The target is a bacterial KilA-N DNA-binding domain-containing protein.

Target sequence: MGDVVNNPDYFENLKDLIVELRGQRVLLDADVAKIYGVETKRINEAVKNNPDKFPAGYIIDLDKAEWDGLKSKFSTSTKGGKVKLPSAFPEKGLYMLATILKSPQAVQATLAIIETFSKS

Starting minibinder sequence: MSEEEIEKLSVEELYSEIKKVSDEIQKYISEEEEAEMFIAFIERMLEAYMNDDEEERKEGLRELLRELEKMLEELKNQ

Computed backbone of the complex, before any changes:
Amino acid sequence: MGDVVNNPDYFENLKDLIVELRGQRVLLDADVAKIYGVETKRINEAVKNNPDKFPAGYIIDLDKAEWDGLKSKFSTSTKGGKVKLPSAFPEKGLYMLATILKSPQAVQATLAIIETFSKS
Amino acid sequence: MSEEEIEKLSVEELYSEIKKVSDEIQKYISEEEEAEMFIAFIERMLEAYMNDDEEERKEGLRELLRELEKMLEELKNQ
Repeated sequence: MGDVVNNPDYFENLKDLIVELRGQRVLLDADVAKIYGVETKRINEAVKNNPDKFPAGYIIDLDKAEWDGLKSKFSTSTKGGKVKLPSAFPEKGLYMLATILKSPQAVQATLAIIETFSKS
Repeated sequence: MSEEEIEKLSVEELYSEIKKVSDEIQKYISEEEEAEMFIAFIERMLEAYMNDDEEERKEGLRELLRELEKMLEELKNQ
């Protein structure tokens, strides 16, 4: 059932992906890649190629303590090589990323995020 | 607006309709910073579509208008 993967209804659990870091609601880079329908490398390239569009506050680079706190909910058996610490995107960074990607899925996901954050 | 009506709009009319619907949506966003981010997002999307050829630009604008009208309808019904 590969055609269901691209359905906008996959955003209905968006609230479960939102985490709070440093007093802000953010999405981790891997989760952004999934909801925007792109590979993580495309997100990294978009940021790398447009550094002046991501000033302070548009991307949060997690520190080890923050990442260790989040990892406690996944798996404890990871050993060996260090993987790069993830980045997280607050609202401003998410919106900027969507304007760079321009894909229909990124636009749809961004509007869903805005609607989620506008509701109480 | 019907799909037939949207397909008839020129680029200028699409821009105008998108701004009109965006202004209406803004009224449902009570936090000033959130409303400002929403409007900035729409303005940046409009700028991004300017770099496309005319047919891709029109289709991008049509898709944006459709999504904004859906969003407005959902906000009105909450």

All structures and binding effects described here were computed, and none was measured.

The first candidate combined two binder mutations, F41G and E63R. Phe41, on helix 3, had rested against the target's Tyr95, Ala98, Thr99, Thr110 and Leu111, while Glu63, on helix 4, only grazed target Pro104. Predicted binding was much weaker, and no reliable binding mode emerged. Removing a large ring from a mostly nonpolar patch was the likely cause, although the two mutations were not separated.

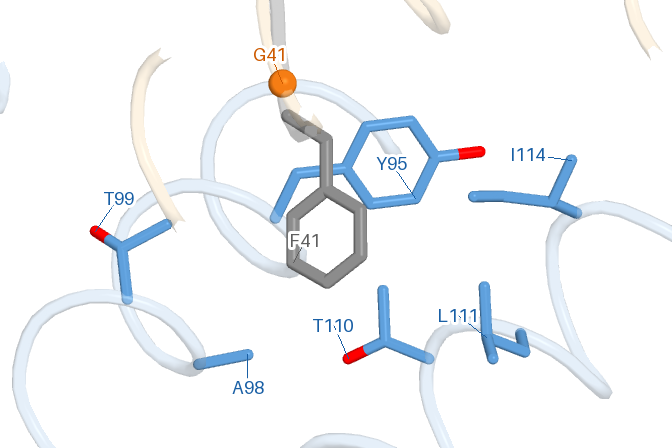
F41G overlaid on the earlier pose, with the old side chain in gray, the new residue in orange and target residues, including Tyr95, Thr99 and Leu111, in blue. In every panel, a dashed line is a polar contact in that particular model; the text follows the consensus of the predictions, so the two can differ.

M45Y replaced a helix 3 methionine that lay against target Thr99, Lys102 and Val107. The result was a large predicted loss, with the binder's placement uncertain. A rigid ring probably could not follow a surface that flexible methionine fitted.

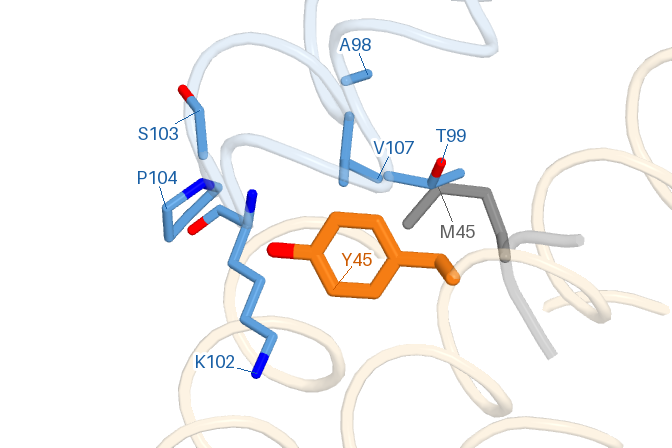
M45Y beside target Thr99, Lys102 and Val107.

F41Y added a hydroxyl to the ring lying between target Tyr95 and Leu111, and L75G removed a helix 4 side chain that brushed target Ser118. Together they made predicted binding far weaker and left no dependable pose. The hydroxyl may have been hard to bury, or glycine may have loosened the helix.

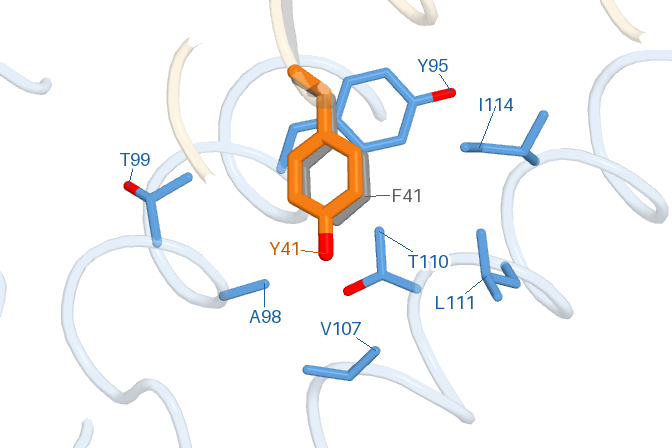
F41Y among target Tyr95, Ala98, Thr99 and Leu111.

The next candidate carried L68F and Q78E. The binder's Leu68, on helix 4, had leaned on target Leu111, and its terminal Gln78 hardly reached target Lys119. Predicted binding fell sharply, and the complex could not be modelled with confidence. Crowding by the larger ring seemed more plausible than an effect at the chain's end, but neither mutation was tested alone.

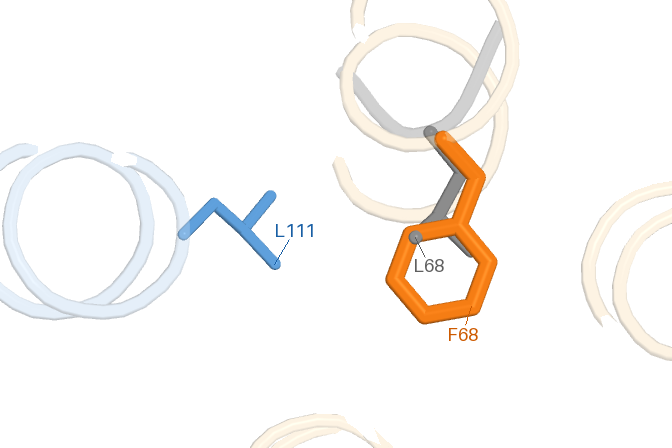
L68F overlaid on the earlier pose, next to target Leu111.

A48L enlarged a helix 3 alanine that sat against target Lys102. A large predicted loss followed, with no settled pose. The helix probably approached the target too closely here to admit leucine.

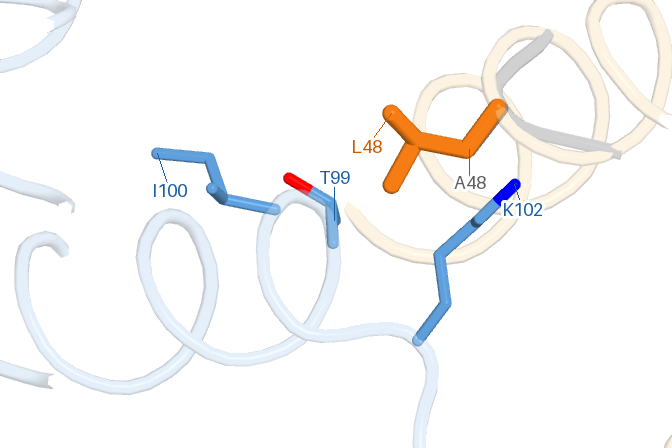
A48L overlaid on the earlier pose, near target Thr99, Ile100 and Lys102.

A48W changed the same alanine beside target Lys102, this time with Y49M, at a binder tyrosine that skimmed target Val107. This candidate was also predicted to bind much more weakly and lacked a credible placement. That agreed with limited room at position 48, though Y49M could have contributed.

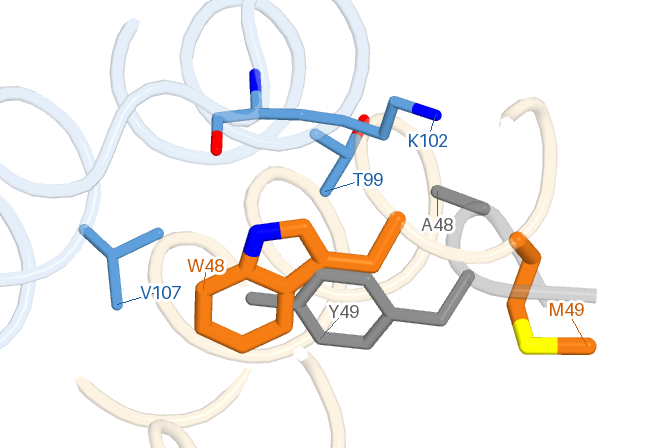
A48W and Y49M overlaid on the earlier pose, near target Thr99, Lys102 and Val107.

E67A shortened a helix 4 glutamate that had lain against target Gln108. Predicted binding was stronger, and this candidate became the current lead. The new alanine only lightly touched target Gln108 and Leu111. Elsewhere, binder Glu63 settled against target Pro104, and binder Met37 lost contact with target Lys92. Alanine favors helices, and removing a charge near nonpolar Leu111 may have let helix 4 sit more comfortably.

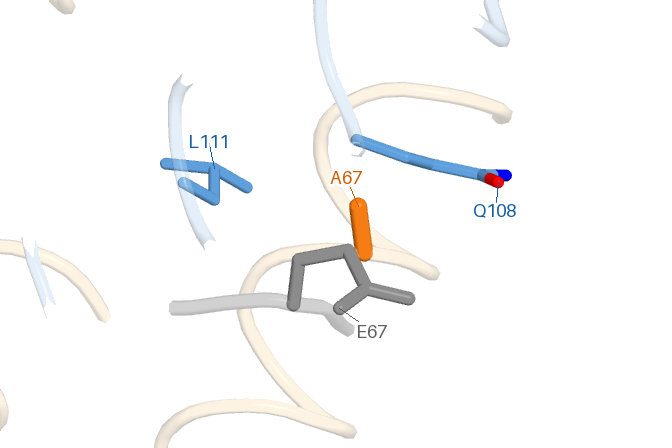
E67A beside target Gln108 and Leu111.

With E67A retained, L64Y altered a helix 4 leucine that made slight contact with target Val107. The prediction showed a large loss and no trustworthy pose. So slight a contact did little to explain this, but tyrosine may have crowded the interface or the binder's own core.

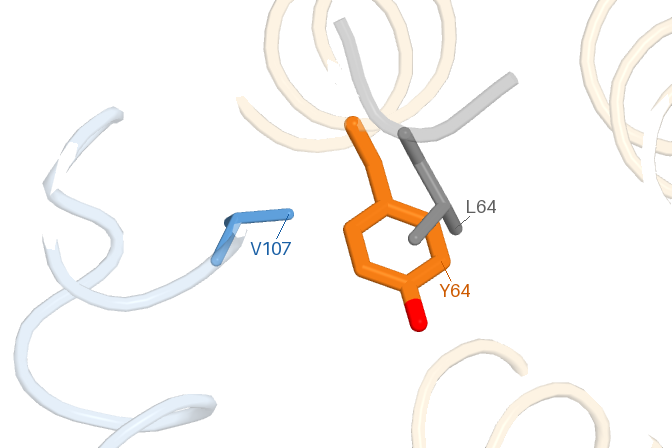
L64Y near target Val107.

E34Q and F38L were made together on helix 3. The binder's Glu34 had hydrogen-bonded to target Tyr95 while lying near the like-charged target Glu91, and its Phe38 had covered target Ile114. Predicted binding became far weaker, with no convincing arrangement of the two chains. Leucine may have left the nonpolar surface around Ile114 poorly covered, although the pair alone could not establish this.

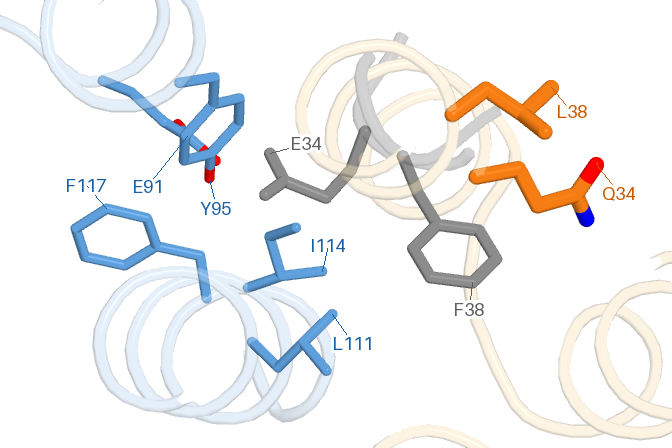
E34Q and F38L overlaid on the earlier pose, near target Glu91, Tyr95, Ile114 and Phe117.

Another candidate paired E34Q with E74R. Both binder glutamates had faced negative charges on the target, Glu34 near Glu91 and Glu74, on helix 4, near Glu115. The pair gave a predicted gain and joined E67A in the current lead. Gln34 now lay on target Phe117, giving up the hydrogen bond to Tyr95, while Arg74 touched target Phe11 and formed a salt bridge with Glu115. The binder's Phe38 also reached target Leu111, and its Lys70 bridged to target Asp3. Relief of charge repulsion probably helped, though the credit could not be divided. The presence of E34Q here also cast further suspicion on F38L in the preceding loss.

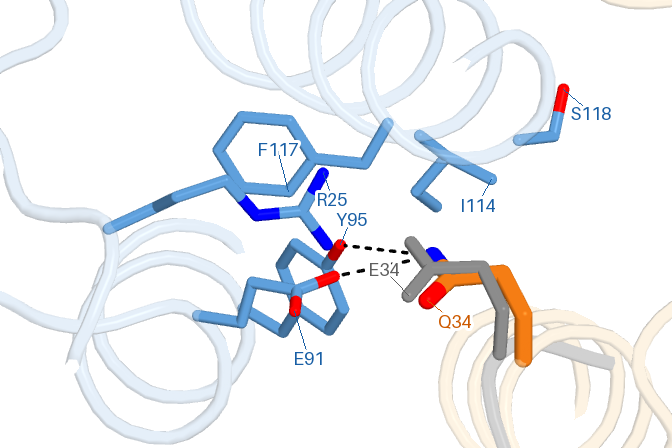
E34Q among target Glu91, Tyr95 and Phe117.

F41V shrank the binder ring that, in the current lead, touched target Tyr95, Ala98, Thr99, Thr110, Leu111 and Ile114. On its own it caused a large predicted loss, and no clear pose remained. Valine is nonpolar but was probably too short to span this patch, and its branching suits helices poorly. With the glycine and tyrosine candidates, this suggested a site closely matched to phenylalanine.

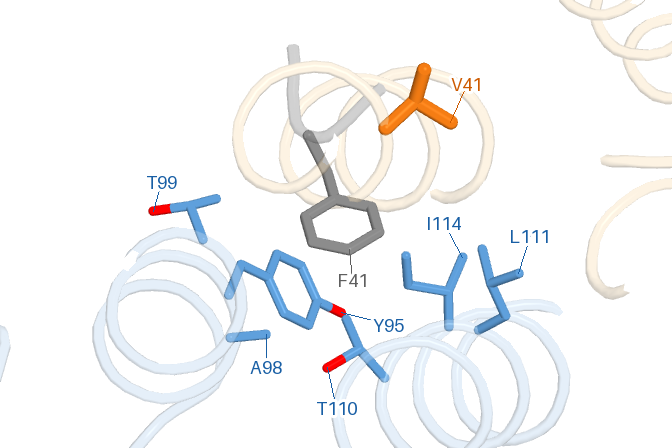
F41V overlaid on the earlier pose, among target Tyr95, Thr99, Leu111 and Ile114.

K70E reversed the charge of the helix 4 lysine that paired with target Asp3. Predicted binding was essentially unchanged, and the current lead was kept. Glu70 made no lasting contact with the target. The bridge was apparently worth little, as is common for exposed charges near a flexible terminus.

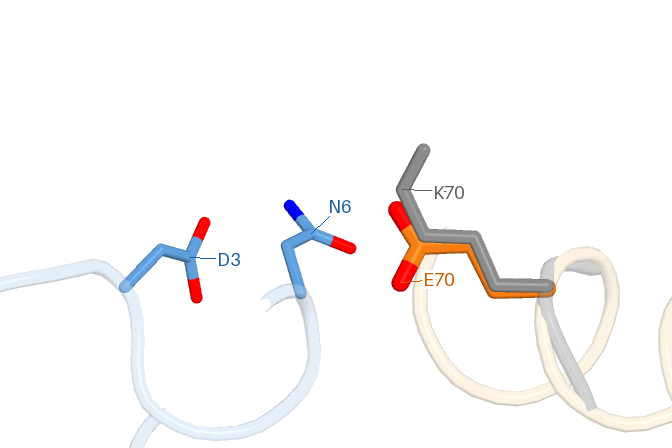
K70E near target Asp3 and Asn6.

K70E was then combined with R74N, changing both the binder lysine at target Asp3 and the arginine at target Phe11 and Glu115. This time the predicted loss was large. Glu70 merely brushed target Gln108, and Asn74 scarcely reached Glu115. Because K70E alone had been neutral, the comparison implicated R74N, at least in this background. Short, uncharged asparagine presumably could replace neither arginine's salt bridge nor its reach to Phe11.

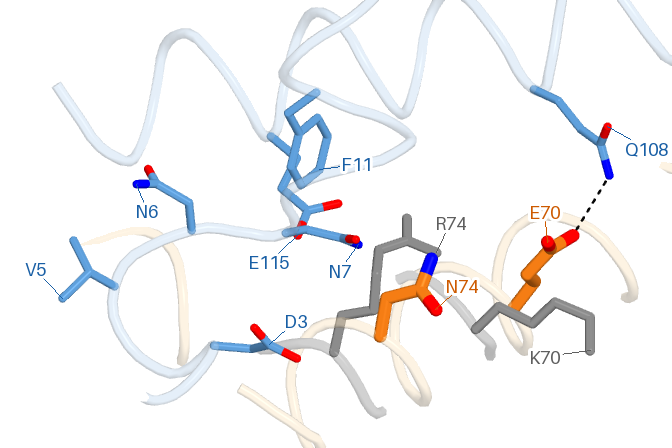
K70E and R74N near target Asp3, Phe11, Gln108 and Glu115.

M37E accompanied K70E in the next candidate. The binder's Met37, on helix 3, had lain against target Glu91 and Tyr95, and Lys70 against target Asp3. Predicted binding stayed about level, so neither mutation was adopted. Glu37 contacted target Lys92 and Tyr95, Glu70 grazed target Asn6, and the backbone of binder Ala48 gained a hydrogen bond to target Lys102. Glutamate may have been tolerated at position 37 because it kept contact with the tyrosine and had a positive neighbor.

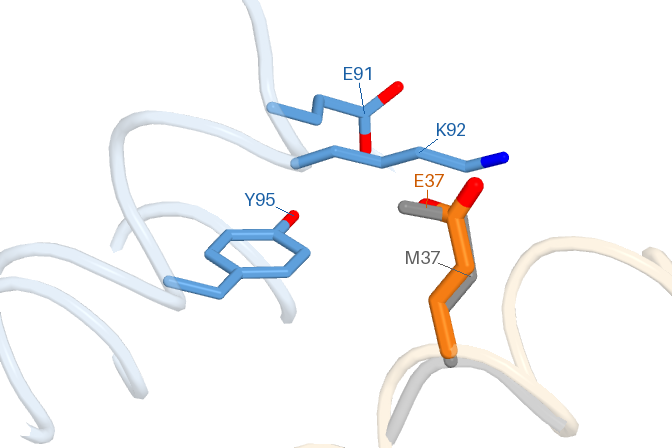
M37E beside target Glu91, Lys92 and Tyr95.

E31N changed a binder loop residue that had no persistent contact with the target. It made no appreciable difference to predicted binding and was not kept. Asn31 likewise stayed clear of the target, which probably explained the tolerance.

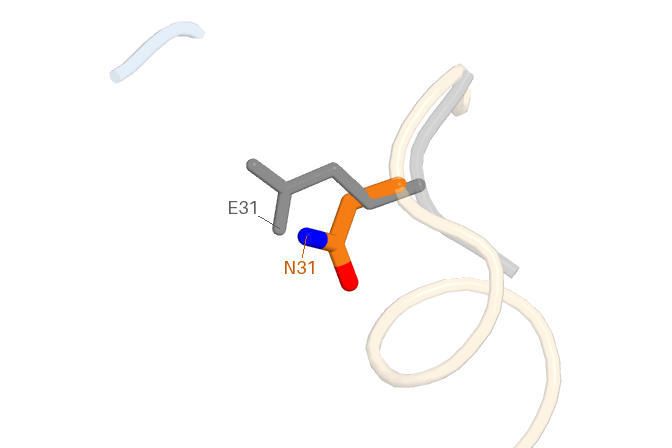
E31N, with no target residue close enough to be drawn.

S16A replaced a serine on the binder's helix 2, also away from the target. Predicted binding was weaker. Ala16 made no steady contact either, but the bridge from binder Lys70 to target Asp3 disappeared. Since that bridge had seemed dispensable, the contacts did not explain the loss.

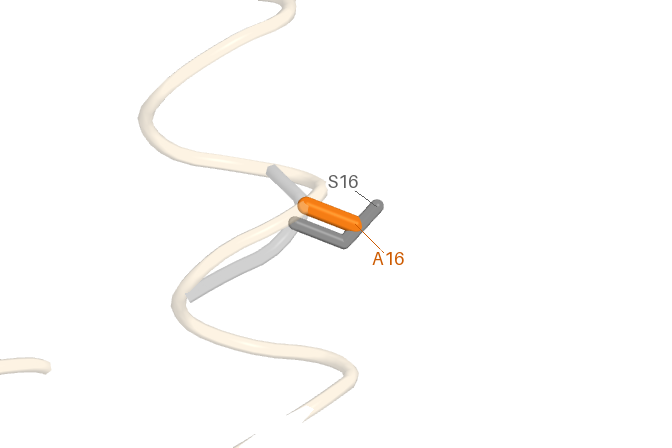
S16A, with no target residue close enough to be drawn.

Q34A trimmed the binder glutamine that rested on target Phe117. Predicted binding dropped steeply, and the binder could no longer be placed reliably. Glutamate and glutamine had both supported a pose, so this position seemed to need a side chain long enough to reach the target's aromatic rings.

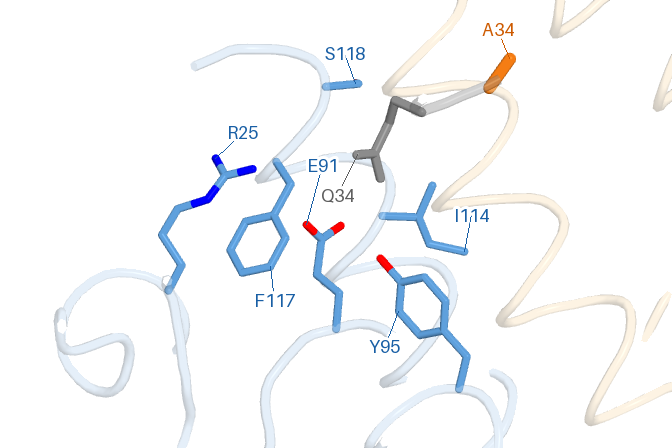
Q34A overlaid on the earlier pose, near target Glu91, Tyr95 and Phe117.

M45F substituted a ring for the binder methionine lying on target Thr99, Lys102 and Val107. The outcome was again much weaker predicted binding, without a well-defined pose. As tyrosine had fared similarly, the trouble was probably the ring's bulk and stiffness more than any hydroxyl.

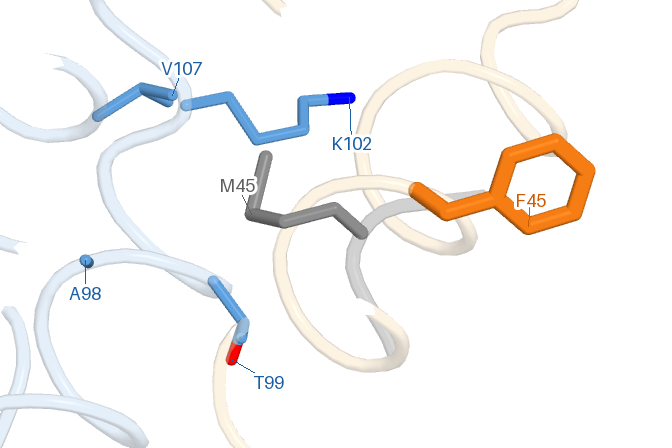
M45F overlaid on the earlier pose, near target Thr99, Lys102 and Val107.

The best design overall carried E34Q, E67A and E74R. Its predicted binding was far stronger than that of the starting design, and its interface was modelled with confidence.

Final sequence: MSEEEIEKLSVEELYSEIKKVSDEIQKYISEEEQAEMFIAFIERMLEAYMNDDEEERKEGLRELLRALEKMLERLKNQ

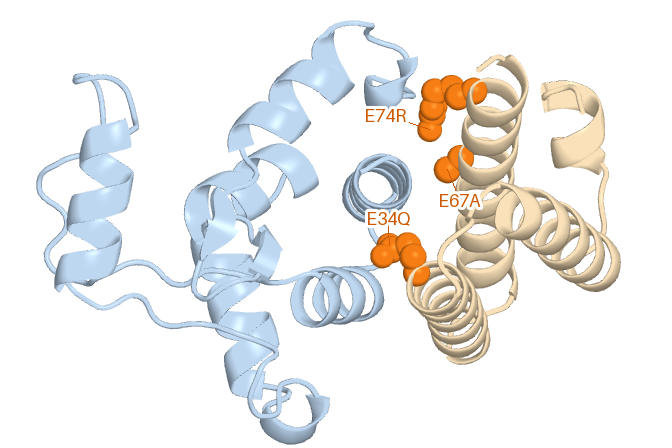
The final complex, with the target in pale blue, the binder in pale orange and the side chains that differ from the start as orange spheres.

The predictions favored a binder whose helices 3 and 4 fitted closely over the target's mostly nonpolar surface from Tyr95 to Ile114. On the binder, this meant phenylalanine at position 41, flexible methionine at 45, small alanine at 48 and leucine at 64. Keeping Phe38 and Leu68 against target Ile114 and Leu111 was also favored, although they were changed only alongside other residues. Binder Arg44, on target Met96 and Thr99, and binder Asp52, bridged to target Lys102, belonged to the interface but were never varied.

Around that center, the predictions favored fewer acidic side chains on the binder: alanine at 67, a long neutral glutamine at 34 between target Glu91 and Phe117, and a long positive arginine at 74 facing target Glu115 and Phe11. Binder positions 31, 37 and 70 tolerated the mutations tried. The changes to avoid, by these predictions, were shrinking the side chains at 34, 41 or 74, placing rings at 45 or 64, and adding bulk at 48.